# Nanobody substitutions against a Nocardia NTF2 family protein

The target was a nuclear transport factor 2 (NTF2) family protein from Nocardia, possibly just one domain of it. Its site spanned a helix carrying glutamate, arginine and threonine, neighbouring loops, and strands bearing hydrophobic side chains.

Target sequence: MTIAHPDSTAAELEVRDLLGRCALCADEGHAEEYRNFYSEDAVWETGDTRQAGIAELVAAAVERRRTGVSGPGSHTRHVITTLAVTIDGPKAQAVSYLQFYRNTHATPVLALIMRYSDELCRGDDGWKITHRRITPG

Starting nanobody: QVQLQESGGGLVQPGGSLRLSCAASGSDLDFYVMGWYRQVPGKERELVATINFNGLINFADSARGRFTISRGNAKNTVYLQMNNLKPEDTAVYYCWSTDAARLFRQTWGQGTQVTVSS

In silico complex, binder last:
Amino acid sequence: MTIAHPDSTAAELEVRDLLGRCALCADEGHAEEYRNFYSEDAVWETGDTRQAGIAELVAAAVERRRTGVSGPGSHTRHVITTLAVTIDGPKAQAVSYLQFYRNTHATPVLALIMRYSDELCRGDDGWKITHRRITPG
Amino acid sequence: QVQLQESGGGLVQPGGSLRLSCAASGSDLDFYVMGWYRQVPGKERELVATINFNGLINFADSARGRFTISRGNAKNTVYLQMNNLKPEDTAVYYCWSTDAARLFRQTWGQGTQVTVSS
């Protein structure tokens, strides 16, 4: 097992924090805040659904809030638990399991577990997700 | 593998009423949010109403006060009651759902035509 170098450790903490804040944004933030977590050309895919570019990601997040699928007032939560991060210079990969809960204003119900495979890149404005692939957990 | 089947569309006079029904079929159904969109030729589909697993309802402004949405006893069925219909309600109405068990994959019905003749 390789122990991370100090610079690699700082990057790992930054990526872990970004992913946590991204999940908080999905639950509590405005859809436009997705620009803080995803790159301009980011790709998001799950099953046969693919969204390319930050404009599409934001539009989809807006729609999820309008329909009550997730977001503020929906009584749902994205709970990241298992998380492994690998740093390679200005690039990173992360694998995580996410528990999605519904009915969180009463007795919460675990609706599904998702597996996230993330690619990230560090630019001038910090780490951003460039590709998020979601598969069944 | 989930399929949505709409029914109840048709021709109606202004001021009339229609009730649209949508039945879902497939294995291991756990419908998270169900609802209705509509599309006028040459325009984008627009939201009409949704109902989630907790019974939370969202309406587009154009539908508020005239339409109601409900789930059937079997939970696999959603209804849209449309009252006081106007010519501008003329559109193809699509049943829509998203399901947490399928990674929030959207499923669309084939559409049912509603025509309000003036």

Numbering ran sequentially along each chain rather than following an antibody scheme. All structures and outcomes were computed, with no affinity measurements behind them. Each step modified the best design so far and was compared with it.

## Step 1: Asp30Ile/Phe104Leu

Asp30Ile/Phe104Leu was inferior by the score. In CDR1, Asp30 had formed a salt bridge with target Arg102, while CDR3's Phe104 had rested against target Val69, Phe100 and Met114. Isoleucine removed the charge and leucine the ring, and no reliable pose emerged. Either loss could have mattered.

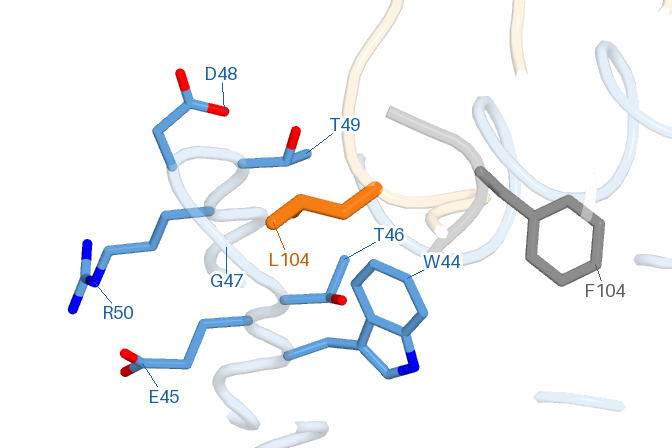
Phe104Leu is overlaid on the earlier pose near target Trp44, Thr46 and Asp48, with the old side chain gray, the new one orange and target residues blue. The close-ups each come from a single predicted structure, whose polar contacts are dashed; a bond that most other predictions lack is treated as absent in the text.

## Step 2: Asp30Glu/Asn54His/Leu103Phe/Phe104Val

Asp30Glu/Asn54His/Leu103Phe/Phe104Val was predicted to be deleterious. CDR3's Leu103 had nestled among target Thr46, Met114, Ile134, Thr135 and Pro136. Enlarging it while shrinking Phe104 may have spoiled the hydrophobic fit, although the variant could not be placed confidently enough to tell.

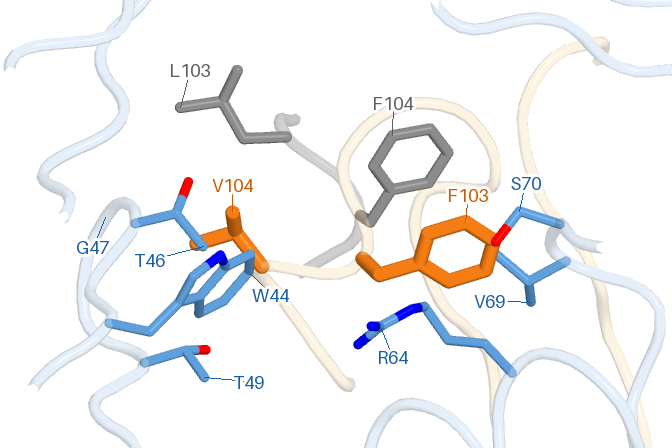
Leu103Phe and Phe104Val are overlaid on the earlier pose near target Trp44, Thr46 and Val69.

## Step 3: Tyr32Ser/Asn54Asp/Leu56Phe/Leu103Phe

Tyr32Ser/Asn54Asp/Leu56Phe/Leu103Phe was less likely to bind, by the model. Tyr32 had lacked a steady contact, and CDR2's Asn54 and Leu56 had only grazed the target. Leu103 was the one well-packed residue replaced, making its bulkier substitute a suspect, but the pose was uncertain. The starting design remained the reference.

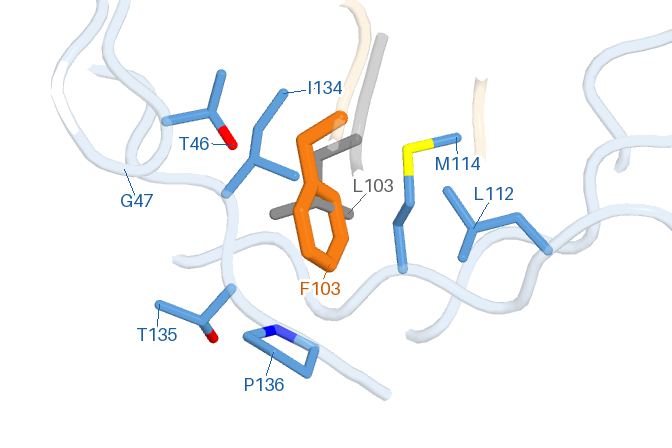
Leu103Phe is shown with target Met114, Ile134 and Pro136.

## Step 4: Asn54Asp/Ala101Glu

Asn54Asp/Ala101Glu was far superior by the score and was carried forward. Asn54 had brushed target Ser74, His75, Asn103 and His105. Aspartate, similar in size but negative, formed a salt bridge with target Arg102 and packed against Asn103. In CDR3, Ala101 had skimmed target Leu112, whereas Glu101 found no steady partner.

Binder Leu47 and Asn58 also gained packing against target Thr67, and Leu56 against Ser74. The new charge pair was the likeliest explanation, though neither substitution was tried alone.

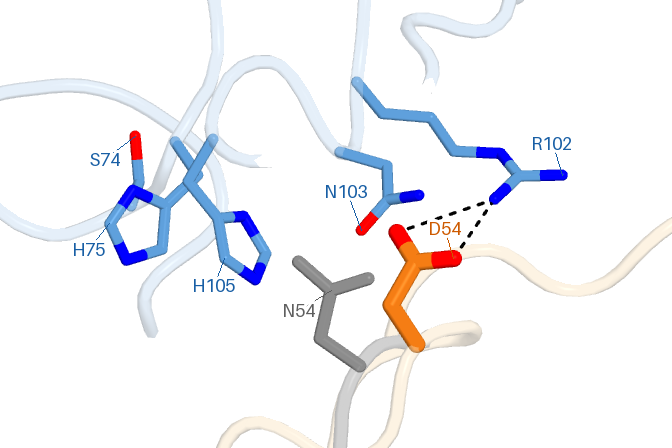
Asn54Asp is shown with target Ser74, Arg102 and Asn103.

## Step 5: Tyr32Leu/Thr50Ser/Phe104Tyr/Arg105Phe

Tyr32Leu/Thr50Ser/Phe104Tyr/Arg105Phe was predicted to be strongly deleterious. Ser50 preserved Thr50's hydrogen bond to the target Thr67 backbone. However, Leu32 lost the contacts Tyr32 had by then made with target Val69 and Arg102, and Phe105 could not replace Arg105's salt bridge to target Asp48.

The pose shifted. Tyr104 left the hydrophobic patch for target Trp44, Arg64 and His78, hydrogen-bonding to the histidine, and binder Asp54 lost its salt bridge. The new contacts apparently did not compensate.

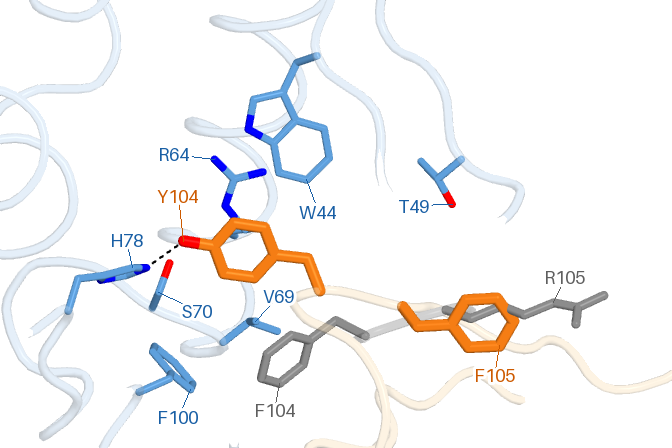
Phe104Tyr and Arg105Phe are shown with target Trp44, Thr49, Arg64 and His78.

## Step 6: Thr50Ile/Asn52Leu/Leu56Ala/Ala100Val

Thr50Ile/Asn52Leu/Leu56Ala/Ala100Val was much less likely to bind, by the model, and had no dependable pose. Isoleucine lacked the hydroxyl that Thr50 could offer target Thr67, while Ala56 had less reach toward target Ser74. Either could have hurt, and the effect of enlarging Ala100 beside target Ala111 and Leu112 could not be separated.

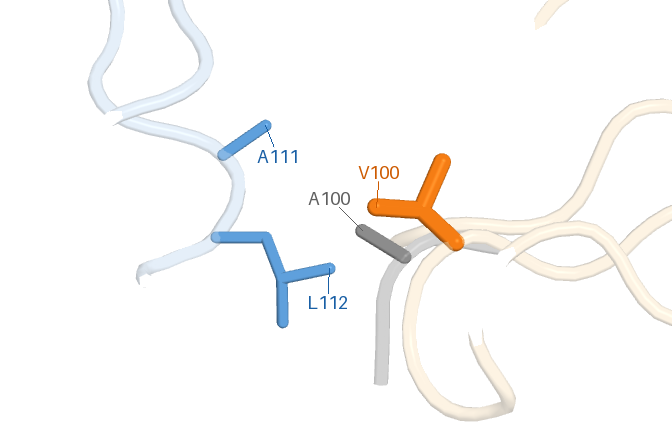
Ala100Val is shown with target Ala111 and Leu112.

## Step 7: Thr50Asn/Asp54Glu/Ala100Tyr/Leu103Gln

By the score, Thr50Asn/Asp54Glu/Ala100Tyr/Leu103Gln was far inferior. Glutamate kept the charge that had paired with target Arg102 but lengthened its reach. Tyrosine added bulk beside target Ala111, and glutamine put a polar group where leucine had met target Leu112, Thr135 and Pro136. With the placement unresolved, these remained only possible causes.

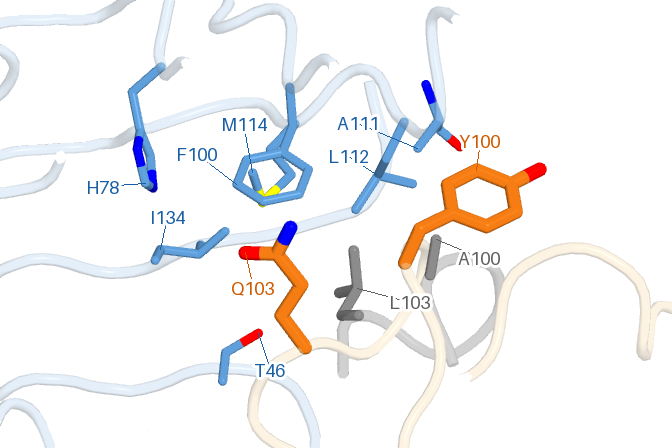
Leu103Gln and Ala100Tyr are overlaid on the earlier pose near target Phe100, Leu112 and Met114.

## Step 8: Asp54Phe/Asn58Tyr/Ala100Pro/Arg105Gly

Asp54Phe/Asn58Tyr/Ala100Pro/Arg105Gly was predicted to be highly deleterious. It removed the binder's charged partners for both target Arg102 and Asp48, and enlarged Asn58, which had lain against target Thr67. Proline and glycine could also have altered CDR3's shape. No trustworthy pose resulted, and the step 4 design stayed ahead.

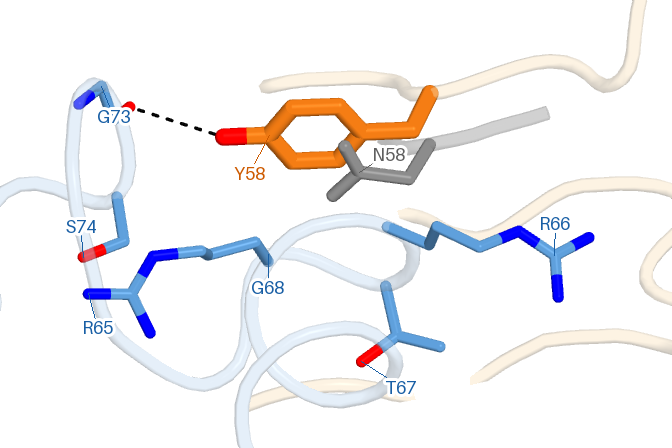
Asn58Tyr is shown with target Arg66, Thr67 and Ser74.

## Step 9: Asp28Ser/Asp30Glu/Ile57Thr/Ala100Val

Asp28Ser/Asp30Glu/Ile57Thr/Ala100Val was more likely to bind, by the model, and became the best design so far. Binder positions 28 and 57 had no steady contact before or after. Asp30 no longer held target Arg102, and Glu30 only grazed it.

Val100 kept alanine's contacts with target Ala111 and Leu112, while binder Leu103 gained packing against target Ile134. A slightly larger nonpolar side chain may have seated CDR3 better, but valine's share was not isolated, and it had also appeared in step 6.

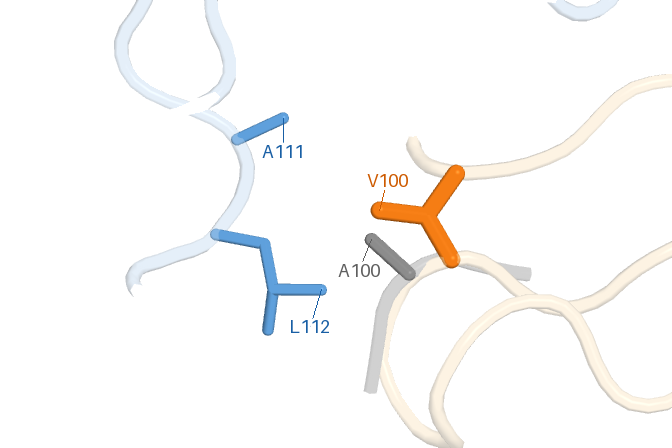
Ala100Val is shown beside target Ala111 and Leu112.

## Step 10: Asp54Asn/Val100Ala

Asp54Asn/Val100Ala, which restored two starting residues, was far inferior by the score and left the pose uncertain. Neutral asparagine could not form a salt bridge with target Arg102, and alanine offered less surface to Ala111 and Leu112. Since the step 4 design had tolerated Ala100, the missing charge seemed the stronger explanation.

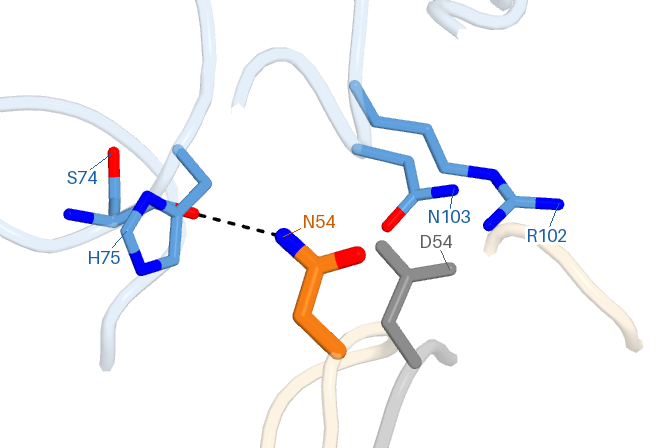
Asp54Asn is shown with target His75, Arg102 and Asn103.

## Step 11: Val33Ser/Asn58Asp

By the model, Val33Ser/Asn58Asp was much less likely to bind. CDR1's Val33 had packed against target Val69, which the smaller, polar serine hardly reached. Asp58 gave up asparagine's contact with target Thr67 and merely brushed Arg66.

Binder Thr50 lost its hydrogen bond, and Leu47 and Leu56 lost packing. Although binder Asn52 gained a hydrogen bond to the target Gly68 backbone, the grip around Thr67 appeared to have loosened.

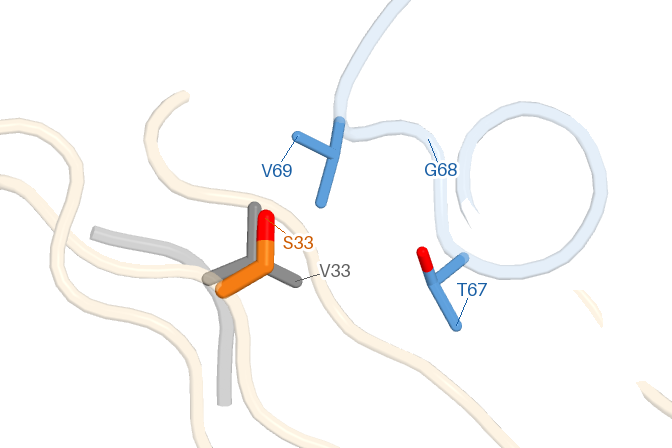
Val33Ser is shown with target Thr67, Gly68 and Val69.

## Step 12: Phe31Arg/Thr50Asn/Asn58Glu/Val100Phe

Phe31Arg/Thr50Asn/Asn58Glu/Val100Phe was predicted to be markedly deleterious. Phe31 had made no steady contact, but Thr50 and Asn58 had both held target Thr67. Replacing them together may have disturbed that fit, and Phe100 on the binder may have crowded target Ala111 and Leu112. No convincing pose distinguished these possibilities.

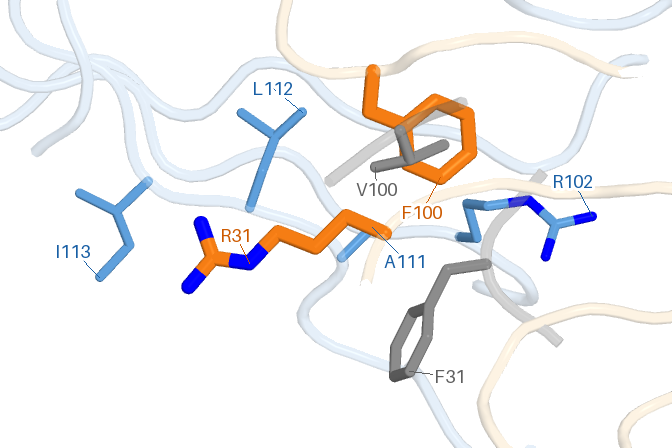
Val100Phe and Phe31Arg are shown with target Arg102, Ala111 and Leu112.

## Step 13: Phe53Trp/Asp54Gly/Asn58Thr/Leu103Arg

Phe53Trp/Asp54Gly/Asn58Thr/Leu103Arg proved far inferior by the score, with no reliable placement. Both CDR2 residues that had engaged target Arg102 changed, one growing and the other losing its charge. Arginine also introduced a charge where Leu103 had met target Met114, Ile134, Thr135 and Pro136, probably a poor match for that largely nonpolar surface.

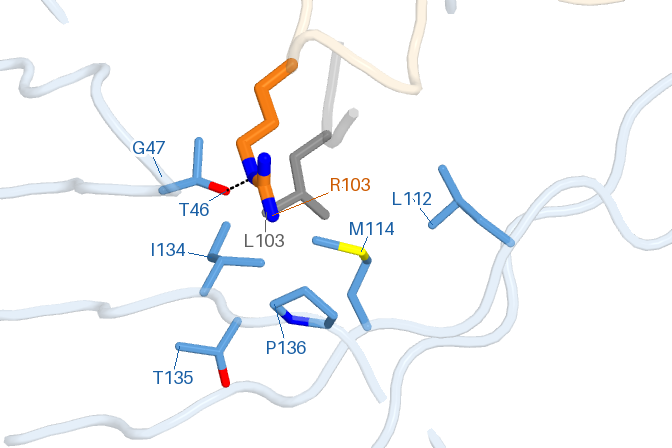
Leu103Arg is shown with target Met114, Ile134 and Pro136.

## Step 14: Phe53Trp/Asn58Ser/Val100Met/Leu103Gln

Phe53Trp/Asn58Ser/Val100Met/Leu103Gln was far less likely to bind, by the model. In a shifted pose, Trp53 scarcely touched target Arg102, Ser58 hydrogen-bonded to the target Arg66 backbone, and Met100 met target Phe100 and Leu112.

Gln103 abandoned leucine's patch and only skimmed target Arg64 and His78. Binder Phe104 exchanged target Val69 and Phe100 for Trp44, suggesting that CDR3's hydrophobic pair had been dislodged together.

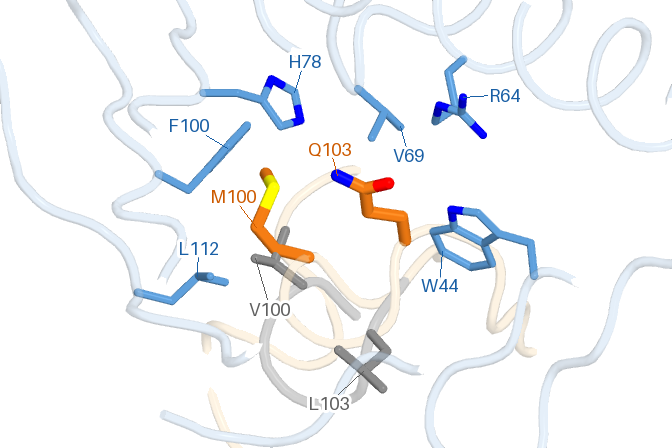
Leu103Gln and Val100Met are shown near target Arg64, His78, Phe100 and Leu112, with the old binder overlaid on the new pose.

## Step 15: Asn58Asp/Leu103Phe

Asn58Asp/Leu103Phe was predicted to be strongly deleterious, and its pose was unresolved. It placed a charge beside target Thr67 and a rigid ring where leucine had fitted against target Met114 and Ile134. Each substitution had appeared in an earlier inferior variant, so neither could be singled out.

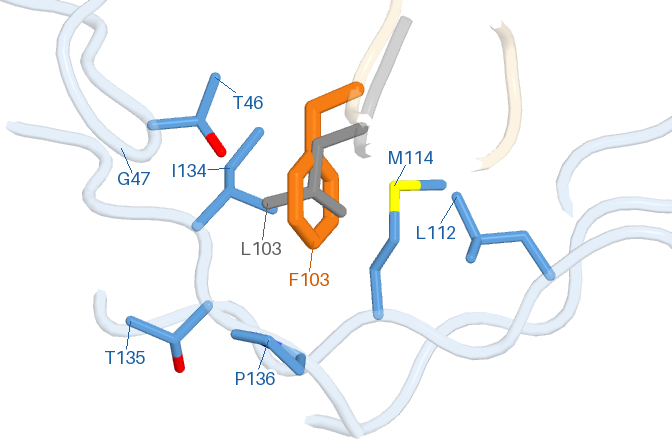
Leu103Phe is shown beside target Met114, Ile134, Thr135 and Pro136.

## Step 16: Phe31Leu/Phe53Gly

Phe31Leu/Phe53Gly was inferior by the score. Binder position 31 had no steady contact with either side chain. Phe53 had lain against target Arg102, which glycine hardly touched. Aromatic rings pack well against arginine's flat, charged end, so losing the ring plausibly explained the decline.

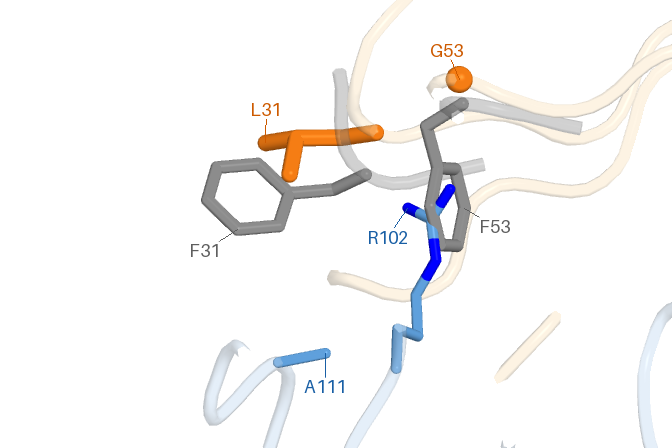
Phe53Gly and Phe31Leu are shown with target Arg102 and Ala111.

## The resulting design

The step 9 design was the overall best, carrying Asp28Ser/Asp30Glu/Asn54Asp/Ile57Thr/Ala100Val/Ala101Glu. It was far superior to the start by the score, and its interface was predicted with confidence.

Final sequence: QVQLQESGGGLVQPGGSLRLSCAASGSSLEFYVMGWYRQVPGKERELVATINFDGLTNFADSARGRFTISRGNAKNTVYLQMNNLKPEDTAVYYCWSTDVERLFRQTWGQGTQVTVSS

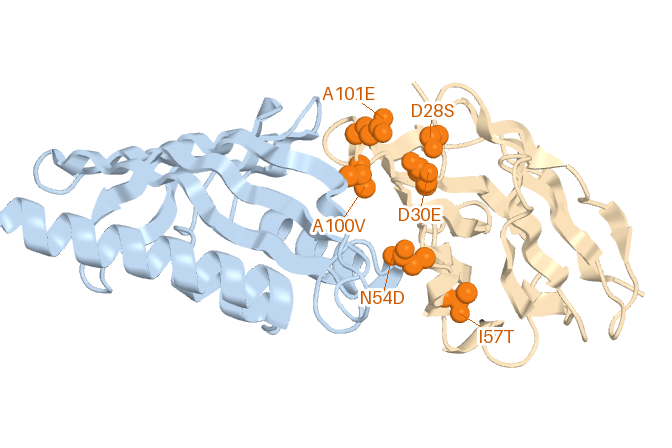
The whole final complex is shown with the target pale blue, the binder pale orange and side chains that differ from the start as orange spheres.

## What the target wanted from a binder

The predictions favored a short acid and an aromatic ring at target Arg102, supplied by binder Asp54 and Phe53, and a positive partner, Arg105, for target Asp48.

On the strands, they favored fitted hydrophobic side chains in CDR3: compact Val100 against target Ala111 and Leu112, Leu103 against Met114 and Ile134 through Pro136, and Phe104 against target Phe100, Leu112, Met114 and the loop residue Val69. Binder Val33 also covered Val69.

At the helix, binder Thr50 hydrogen-bonded to the target Thr67 backbone, with Leu47, Trp96 and neutral Asn58 packed around that residue. Framework Tyr37 hydrogen-bonded to target Glu63.

The predictions disfavored variants that removed the acid at binder position 54, put an acid at 58, made 103 aromatic or polar, put large side chains at 100, or replaced Phe53 or Phe104. Because substitutions always came in groups, these preferences remained inferences.